A nanobody against an ECF sigma factor

How can a binder cover exposed hydrocarbon and aromatic side chains while accommodating the arginines and aspartates around them? That is the problem posed by this largely helical site on an ECF-subfamily RNA polymerase sigma-70 factor from Actinomycetes.

The target sequence is: MACRTRQSVIEVDLEALRRGDDIAFLELVNAYHPTLLRLALVYSPSREVAEEAVQETWIAVLRALDGFEGRSTLRTWICRILINTARRRSAAENRSLPFSSVADGDDTPAVEPERFLRSGPYAGHWASPLHDWSTIPEHTLLAGELQDVVARAIAALSDNQRVVITLRDVEGWTSDEVCELLGVDAGHQRVILHRARSRVRAALERYLSPEVTGV

The starting nanobody is: QVQLVETGGGLVQAGGSLRLSCVASGGSSIIYSMGWFRQAPGKERDFVAGINTFTGSTYYQDSVKGRFTISRDNAKNTVYLQMNSLKPEDTAVYYCKASLLTFRGGAGVYAVWGRGTLVTVSS

Folding the sequences together gives this model.
Amino acid sequence: MACRTRQSVIEVDLEALRRGDDIAFLELVNAYHPTLLRLALVYSPSREVAEEAVQETWIAVLRALDGFEGRSTLRTWICRILINTARRRSAAENRSLPFSSVADGDDTPAVEPERFLRSGPYAGHWASPLHDWSTIPEHTLLAGELQDVVARAIAALSDNQRVVITLRDVEGWTSDEVCELLGVDAGHQRVILHRARSRVRAALERYLSPEVTGV
Amino acid sequence: QVQLVETGGGLVQAGGSLRLSCVASGGSSIIYSMGWFRQAPGKERDFVAGINTFTGSTYYQDSVKGRFTISRDNAKNTVYLQMNSLKPEDTAVYYCKASLLTFRGGAGVYAVWGRGTLVTVSS
Repeated sequence: MACRTRQSVIEVDLEALRRGDDIAFLELVNAYHPTLLRLALVYSPSREVAEEAVQETWIAVLRALDGFEGRSTLRTWICRILINTARRRSAAENRSLPFSSVADGDDTPAVEPERFLRSGPYAGHWASPLHDWSTIPEHTLLAGELQDVVARAIAALSDNQRVVITLRDVEGWTSDEVCELLGVDAGHQRVILHRARSRVRAALERYLSPEVTGV
Repeated sequence: QVQLVETGGGLVQAGGSLRLSCVASGGSSIIYSMGWFRQAPGKERDFVAGINTFTGSTYYQDSVKGRFTISRDNAKNTVYLQMNSLKPEDTAVYYCKASLLTFRGGAGVYAVWGRGTLVTVSS
């Protein structure tokens, strides 16, 4: 039968949450706050604005929880609130945003990649081991160095590519969950994900090549 | 830093009524829920009634539904528990609880409890 461990972690007592049970809500916050911050940093012009969007999201979740109908997972619903909150806050700045009707093909990051690197949302947080990327030469680097190179590569992606690879490979979301959240079809998501993975792989292969002759 | 003060407890005969009040004061944390719990001698503290401070939605333990009414004064962070048709099994110390959301040092959730007020329902 299917493993219940993942379902048990994300299954939340909705009635306890609606009653204001602080233990239930603390578990929810601990489970999803890092994810919300990672997404908010993509959608926001600065770290301060991203943190404000996450705070607004939690308040909005508390306000709207009575009306949650279960048409999606709670995680997807909360992340949708975050994306909508971040879009609203960024609209006054006329920023290009992930999946706001701009197709993938823009290689220029909308947000300065450096902010993703400093004590950022990707430090030490992966949904799955990097060995799932078995085409990467192994055992030539410390695990920490490899994670830093991957984080830099992800930070340099286009906004659409960064969102998709973060959800799929860093957070471990299924294709269907990502399609539901972002409103993209599965074929389009697969193209974006393949491009994102290819760019990260290329960056890793370049970093792992000890000989640089471009002098 | 948030403090809760309960009032309104006392001795009442079965079938009677009491109204408990809880005033929340101090602090800048966001109170997203307030409610009442009770603890009879030798028993665990049990949920009685709660209110979502954003929506006003109310929730009740089954044994008090229809007899107890929780309400809130939106202007004052004050919560009331109107207790009607009281029974001897309602005898307990009644505690006010506030559930708070804070963003100081990251997102955090915690509870604040009042000191409690004794309700005694005599036969």

All structures and binding effects here are computed, not measured. Numbering is sequential along each chain rather than by an antibody scheme. Each round makes substitutions in the nanobody and compares the result with the parent, the best design so far.

What do S33G and S99T do together? The binder's S33 in CDR1 and S99 in CDR3 hydrogen-bond to the backbone of target R19 and G20, respectively. The variant ranks lower and is dropped. It has no reliable modelled pose, so the cause is uncertain, though glycine removes a hydroxyl and threonine might crowd the target's backbone.

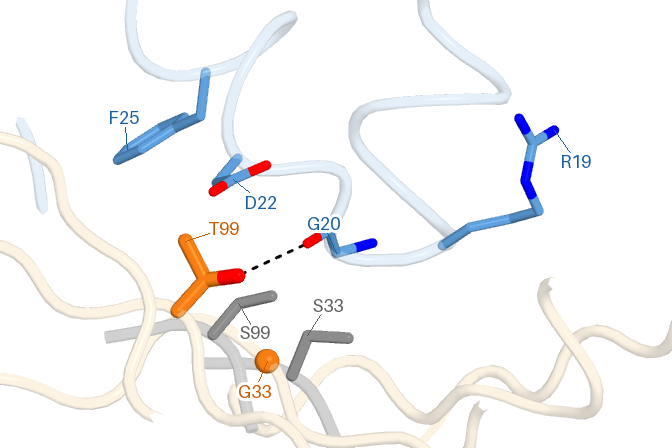
S33G and S99T near target R19, G20, D22 and F25, with old side chains gray, new ones orange and target residues blue. The close-ups each come from a single predicted structure, whose polar contacts are dashed; a bond that most other predictions lack is treated as absent in the text.

How does A111F fare, where a CDR3 alanine only grazes target D22? Predicted binding is essentially unchanged, and the parent stays. The ring rests against D22 and the pose shifts. Binder Y32 and S99 gain hydrogen bonds to D22 while S33 and T55 lose theirs to the target, so gains and losses may cancel.

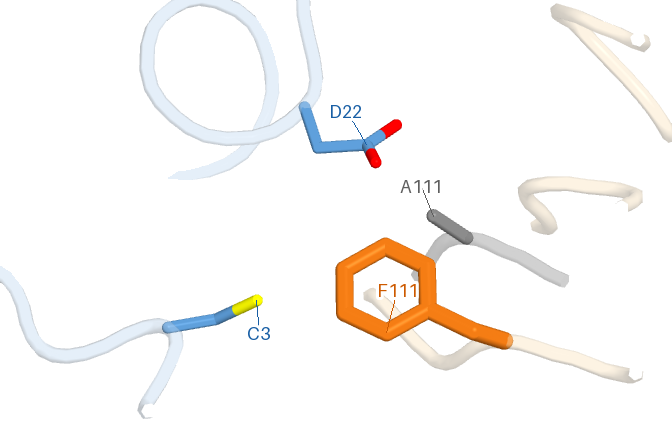
A111F beside target C3 and D22.

What about T55M with S99R? T55 in CDR2 hydrogen-bonds to target D66, and S99 to the G20 backbone. The pair is computed to be unfavorable and is set aside. No dependable pose emerges. Both substitutions replace a small hydroxyl side chain with a long one, and either could be responsible.

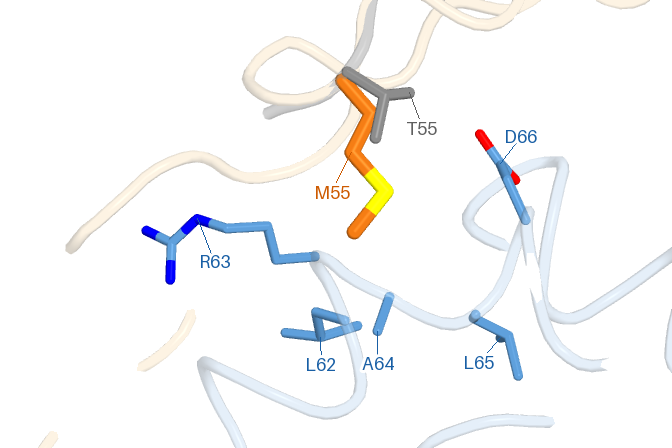
T55M near target L62, R63 and D66, with the variant laid onto the parent's pose.

What follows from S57N and L100V? S57 in CDR2 hydrogen-bonds to target D66, while L100 in CDR3 makes no consistent contact. Predicted binding is much stronger, and this becomes the parent. N57 keeps the bond to D66, and V100 still has no regular partner, so the contacts do not explain the gain. An effect of valine on loop shape is possible but unproven.

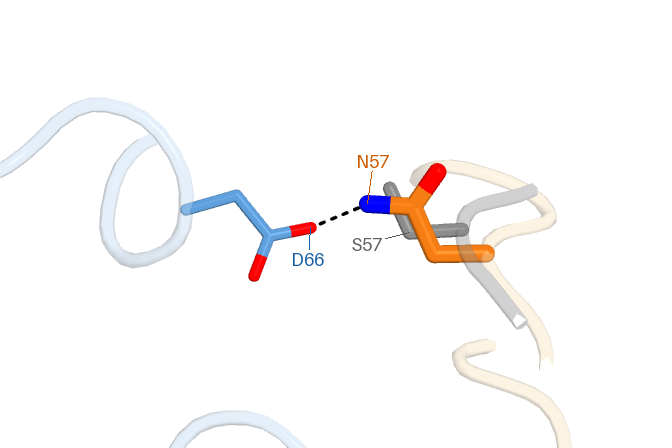
S57N beside target D66.

What happens with Y32R, where a CDR1 tyrosine lies against target G20, F25 and L62? The design ranks far lower and is discarded. Arginine forms a salt bridge with D22 and a hydrogen bond to the G20 backbone, but loses F25, and binder S33 lets go of R19 and G20. The new polar contacts apparently cannot replace a ring on this nonpolar patch.

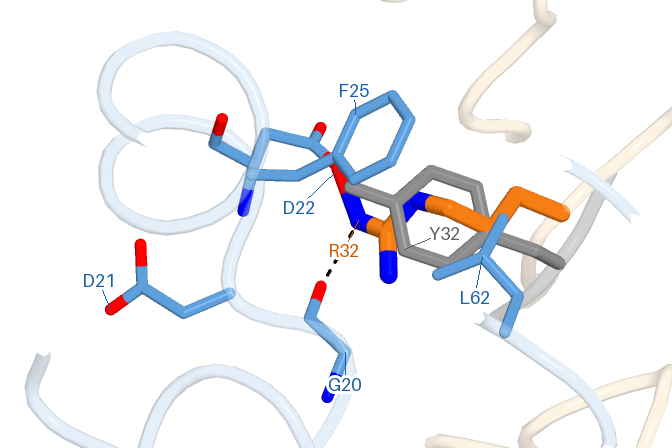
Y32R among target G20, D21, D22, F25 and L62.

How does F54L compare, given that this CDR2 phenylalanine touches target L62 and R63? It is computed to be favorable and is carried forward. Leucine keeps both partners, while neighboring T55 trades its hydrogen bond to D66 for contact with R63. A smaller hydrophobic side chain may fit more comfortably against this helix.

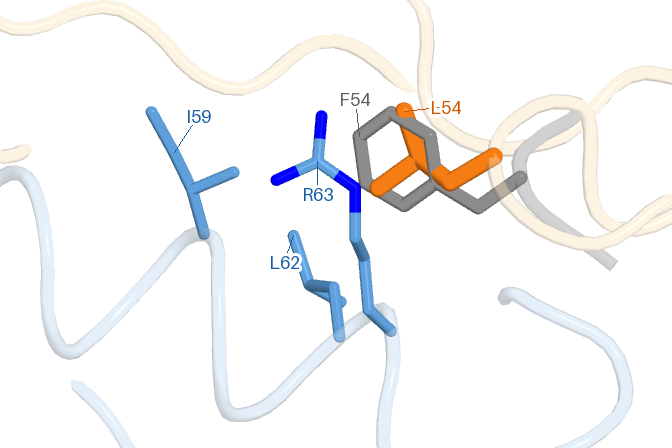
F54L against target I59, L62 and R63.

What comes of N57S with A107V? N57 hydrogen-bonds to target D66, and A107 in CDR3 touches H33. The variant ranks higher and becomes the parent. The restored serine still bonds to D66, while valine reaches V29 as well as H33. That added nonpolar contact is a plausible reason, although neither substitution is tested alone.

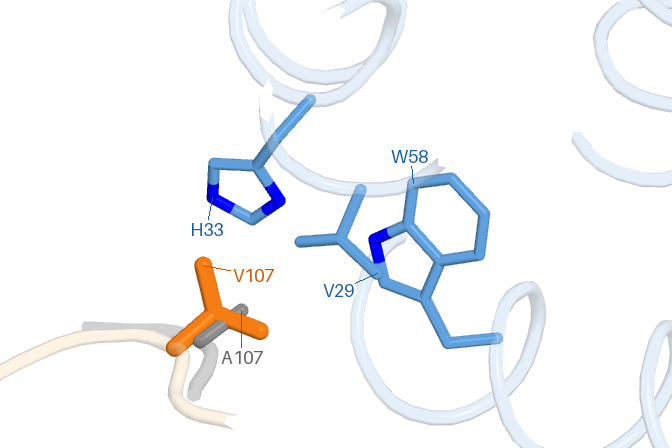
A107V near target V29, H33 and W58.

What is the effect of N52W? In the parent, this CDR2 asparagine hydrogen-bonds to the backbone of target L62. Predicted binding is much weaker, so asparagine stays. Tryptophan bonds to the R18 backbone instead and touches R18, G20 and L62, while binder S33 loses R19 and G20. The bulky ring probably disturbs the close fit around it.

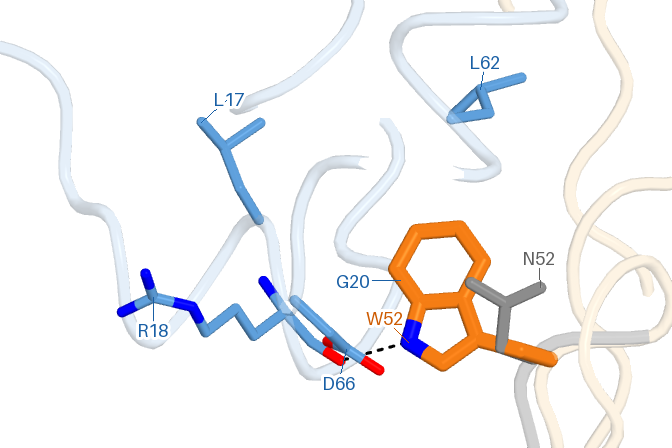
N52W among target L17, R18, G20, L62 and D66.

And Y32W, again replacing the tyrosine that meets target G20, F25 and L62? It ranks about level with the parent, which is retained. Tryptophan keeps those partners and adds D21, but binder S33 and Y59 lose hydrogen bonds to the target's backbone. The position seems to accept another aromatic ring without profiting from its size.

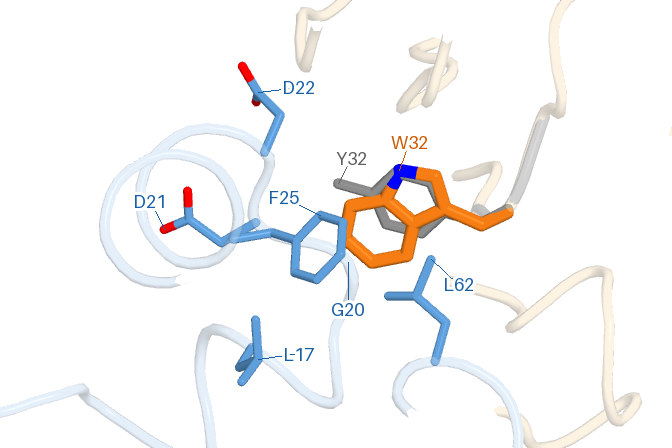
Y32W with target G20, D21, F25 and L62.

What do T55E and A111N bring? In this parent, T55 rests against target R63 and A111 against D22. The combination is computed to be highly unfavorable and is dropped. N111 adds a hydrogen bond to D22, but E55, though still touching R63, puts a negative charge near D66. Binder S33 and Y59 also lose contact with R19. Charge repulsion is a likely contributor, though its share cannot be separated.

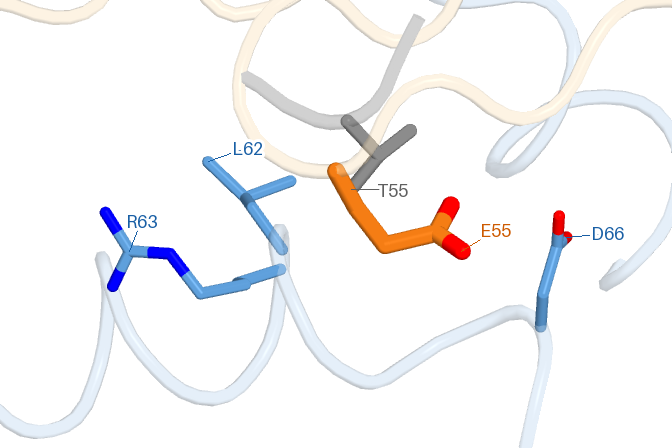
T55E near target L62, R63 and D66.

Where does L101F lead, at a CDR3 leucine in contact with target F25? Predicted binding is weaker, and leucine is kept. Phenylalanine touches both F25 and W58, while binder Y59 loses its hydrogen bond to the R18 backbone. The larger ring may nudge the nanobody out of place, so more contact need not mean a better fit.

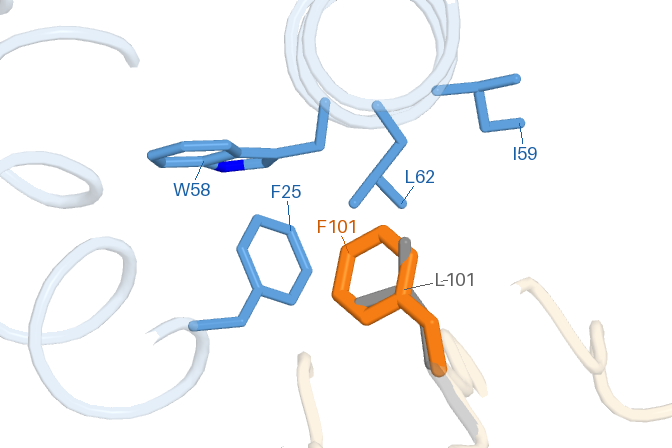
L101F near target F25, W58, I59 and L62.

How does the design respond to L54R, where leucine lies against target L62 and R63? It ranks far lower and is not kept. The variant has no trustworthy pose from which to read contacts. Both phenylalanine and leucine are accommodated here, which suggests that a positive charge is ill suited to a spot beside nonpolar L62 and positive R63.

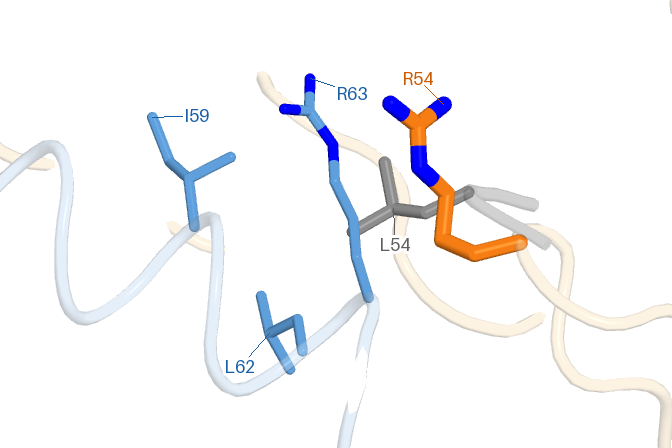
L54R near target I59, L62 and R63.

What results from Y32S with F103R? Y32 covers target G20, F25 and L62, and F103 in CDR3 meets Q55 and W58. Predicted binding is much weaker, and the parent stands. S32 only brushes L62, and R103 hardly reaches Q55. Binder K97 and S99 gain hydrogen bonds, while S33 and Y59 lose some. The loss of aromatic packing probably matters, but it cannot be assigned to either ring alone.

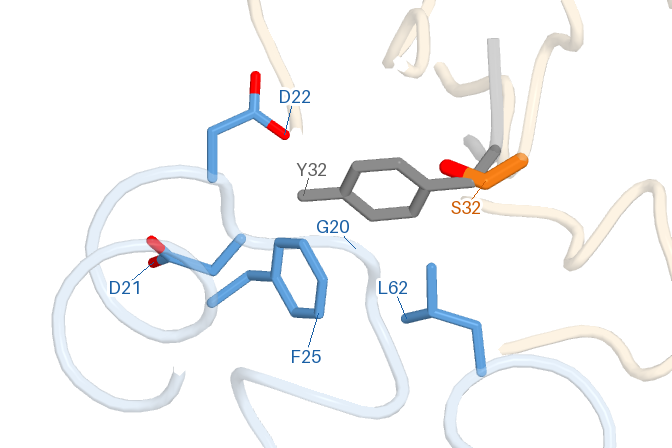
Y32S near target G20, D22, F25 and L62.

What about T55M paired with Y59R? T55 touches target R63, while Y59 in CDR2 lies along R18 and R19 and hydrogen-bonds to D66 and the R18 backbone. The pair ranks far lower and is discarded. Methionine keeps the R63 contact, but R59 retains only R19, and binder S33 loses its hold. Giving up tyrosine's bonds and placing arginine among arginines could explain this, though methionine may contribute.

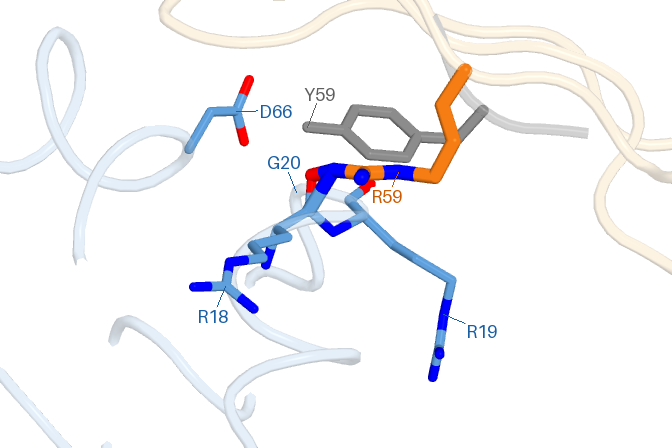
Y59R near target R18, R19, G20 and D66.

How do K97E and L101R fare? In CDR3, K97 forms a salt bridge with target D22, and L101 touches F25. Together they are computed to be strongly unfavorable, leaving the parent in place. No pose can be assigned with confidence. In the parent's arrangement, glutamate would face a like charge and arginine a nonpolar surface, so either could do harm.

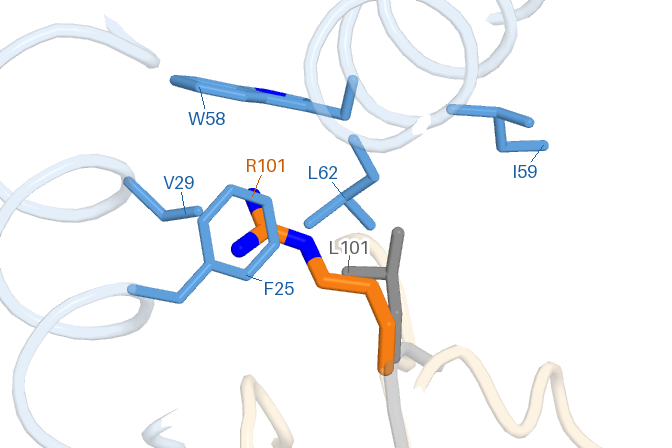
L101R near target F25, W58, I59 and L62, with the variant laid onto the parent's pose.

Which design is best overall? It carries F54L, L100V and A107V, with position 57 back to serine. It ranks far higher than the start and has a confidently predicted interface.

Its sequence is: QVQLVETGGGLVQAGGSLRLSCVASGGSSIIYSMGWFRQAPGKERDFVAGINTLTGSTYYQDSVKGRFTISRDNAKNTVYLQMNSLKPEDTAVYYCKASVLTFRGGVGVYAVWGRGTLVTVSS

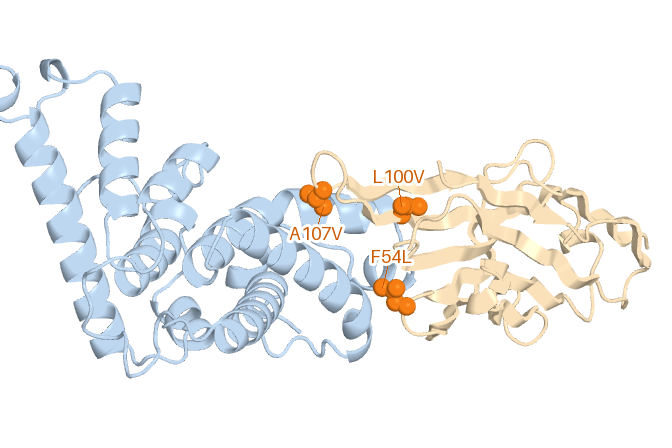
The final complex, with the target pale blue, the binder pale orange and side chains that differ from the start as orange spheres.

What does this target want from a binder? The predictions favor nonpolar side chains of well-matched size: an aromatic ring at binder position 32 over target F25 and L62, leucine at 54 against L62 and R63, and leucine at 101 against F25. The best design also sets F103 against W58, V107 against V29 and H33, and V109 against F25 and L26. It retains V100, whose role is unexplained.

Around this core, the favored design uses small polar side chains, S33, N52 and S99, to bond to the target's backbone. Its S57 and Y59 hydrogen-bond to D66, and K97 pairs with D22. The predictions argue against arginine at 32 or 54 and extra bulk at 52 or 101. Less directly, the paired substitutions discourage acidic residues facing D22 or D66, and arginine at 59, 99, 101 or 103.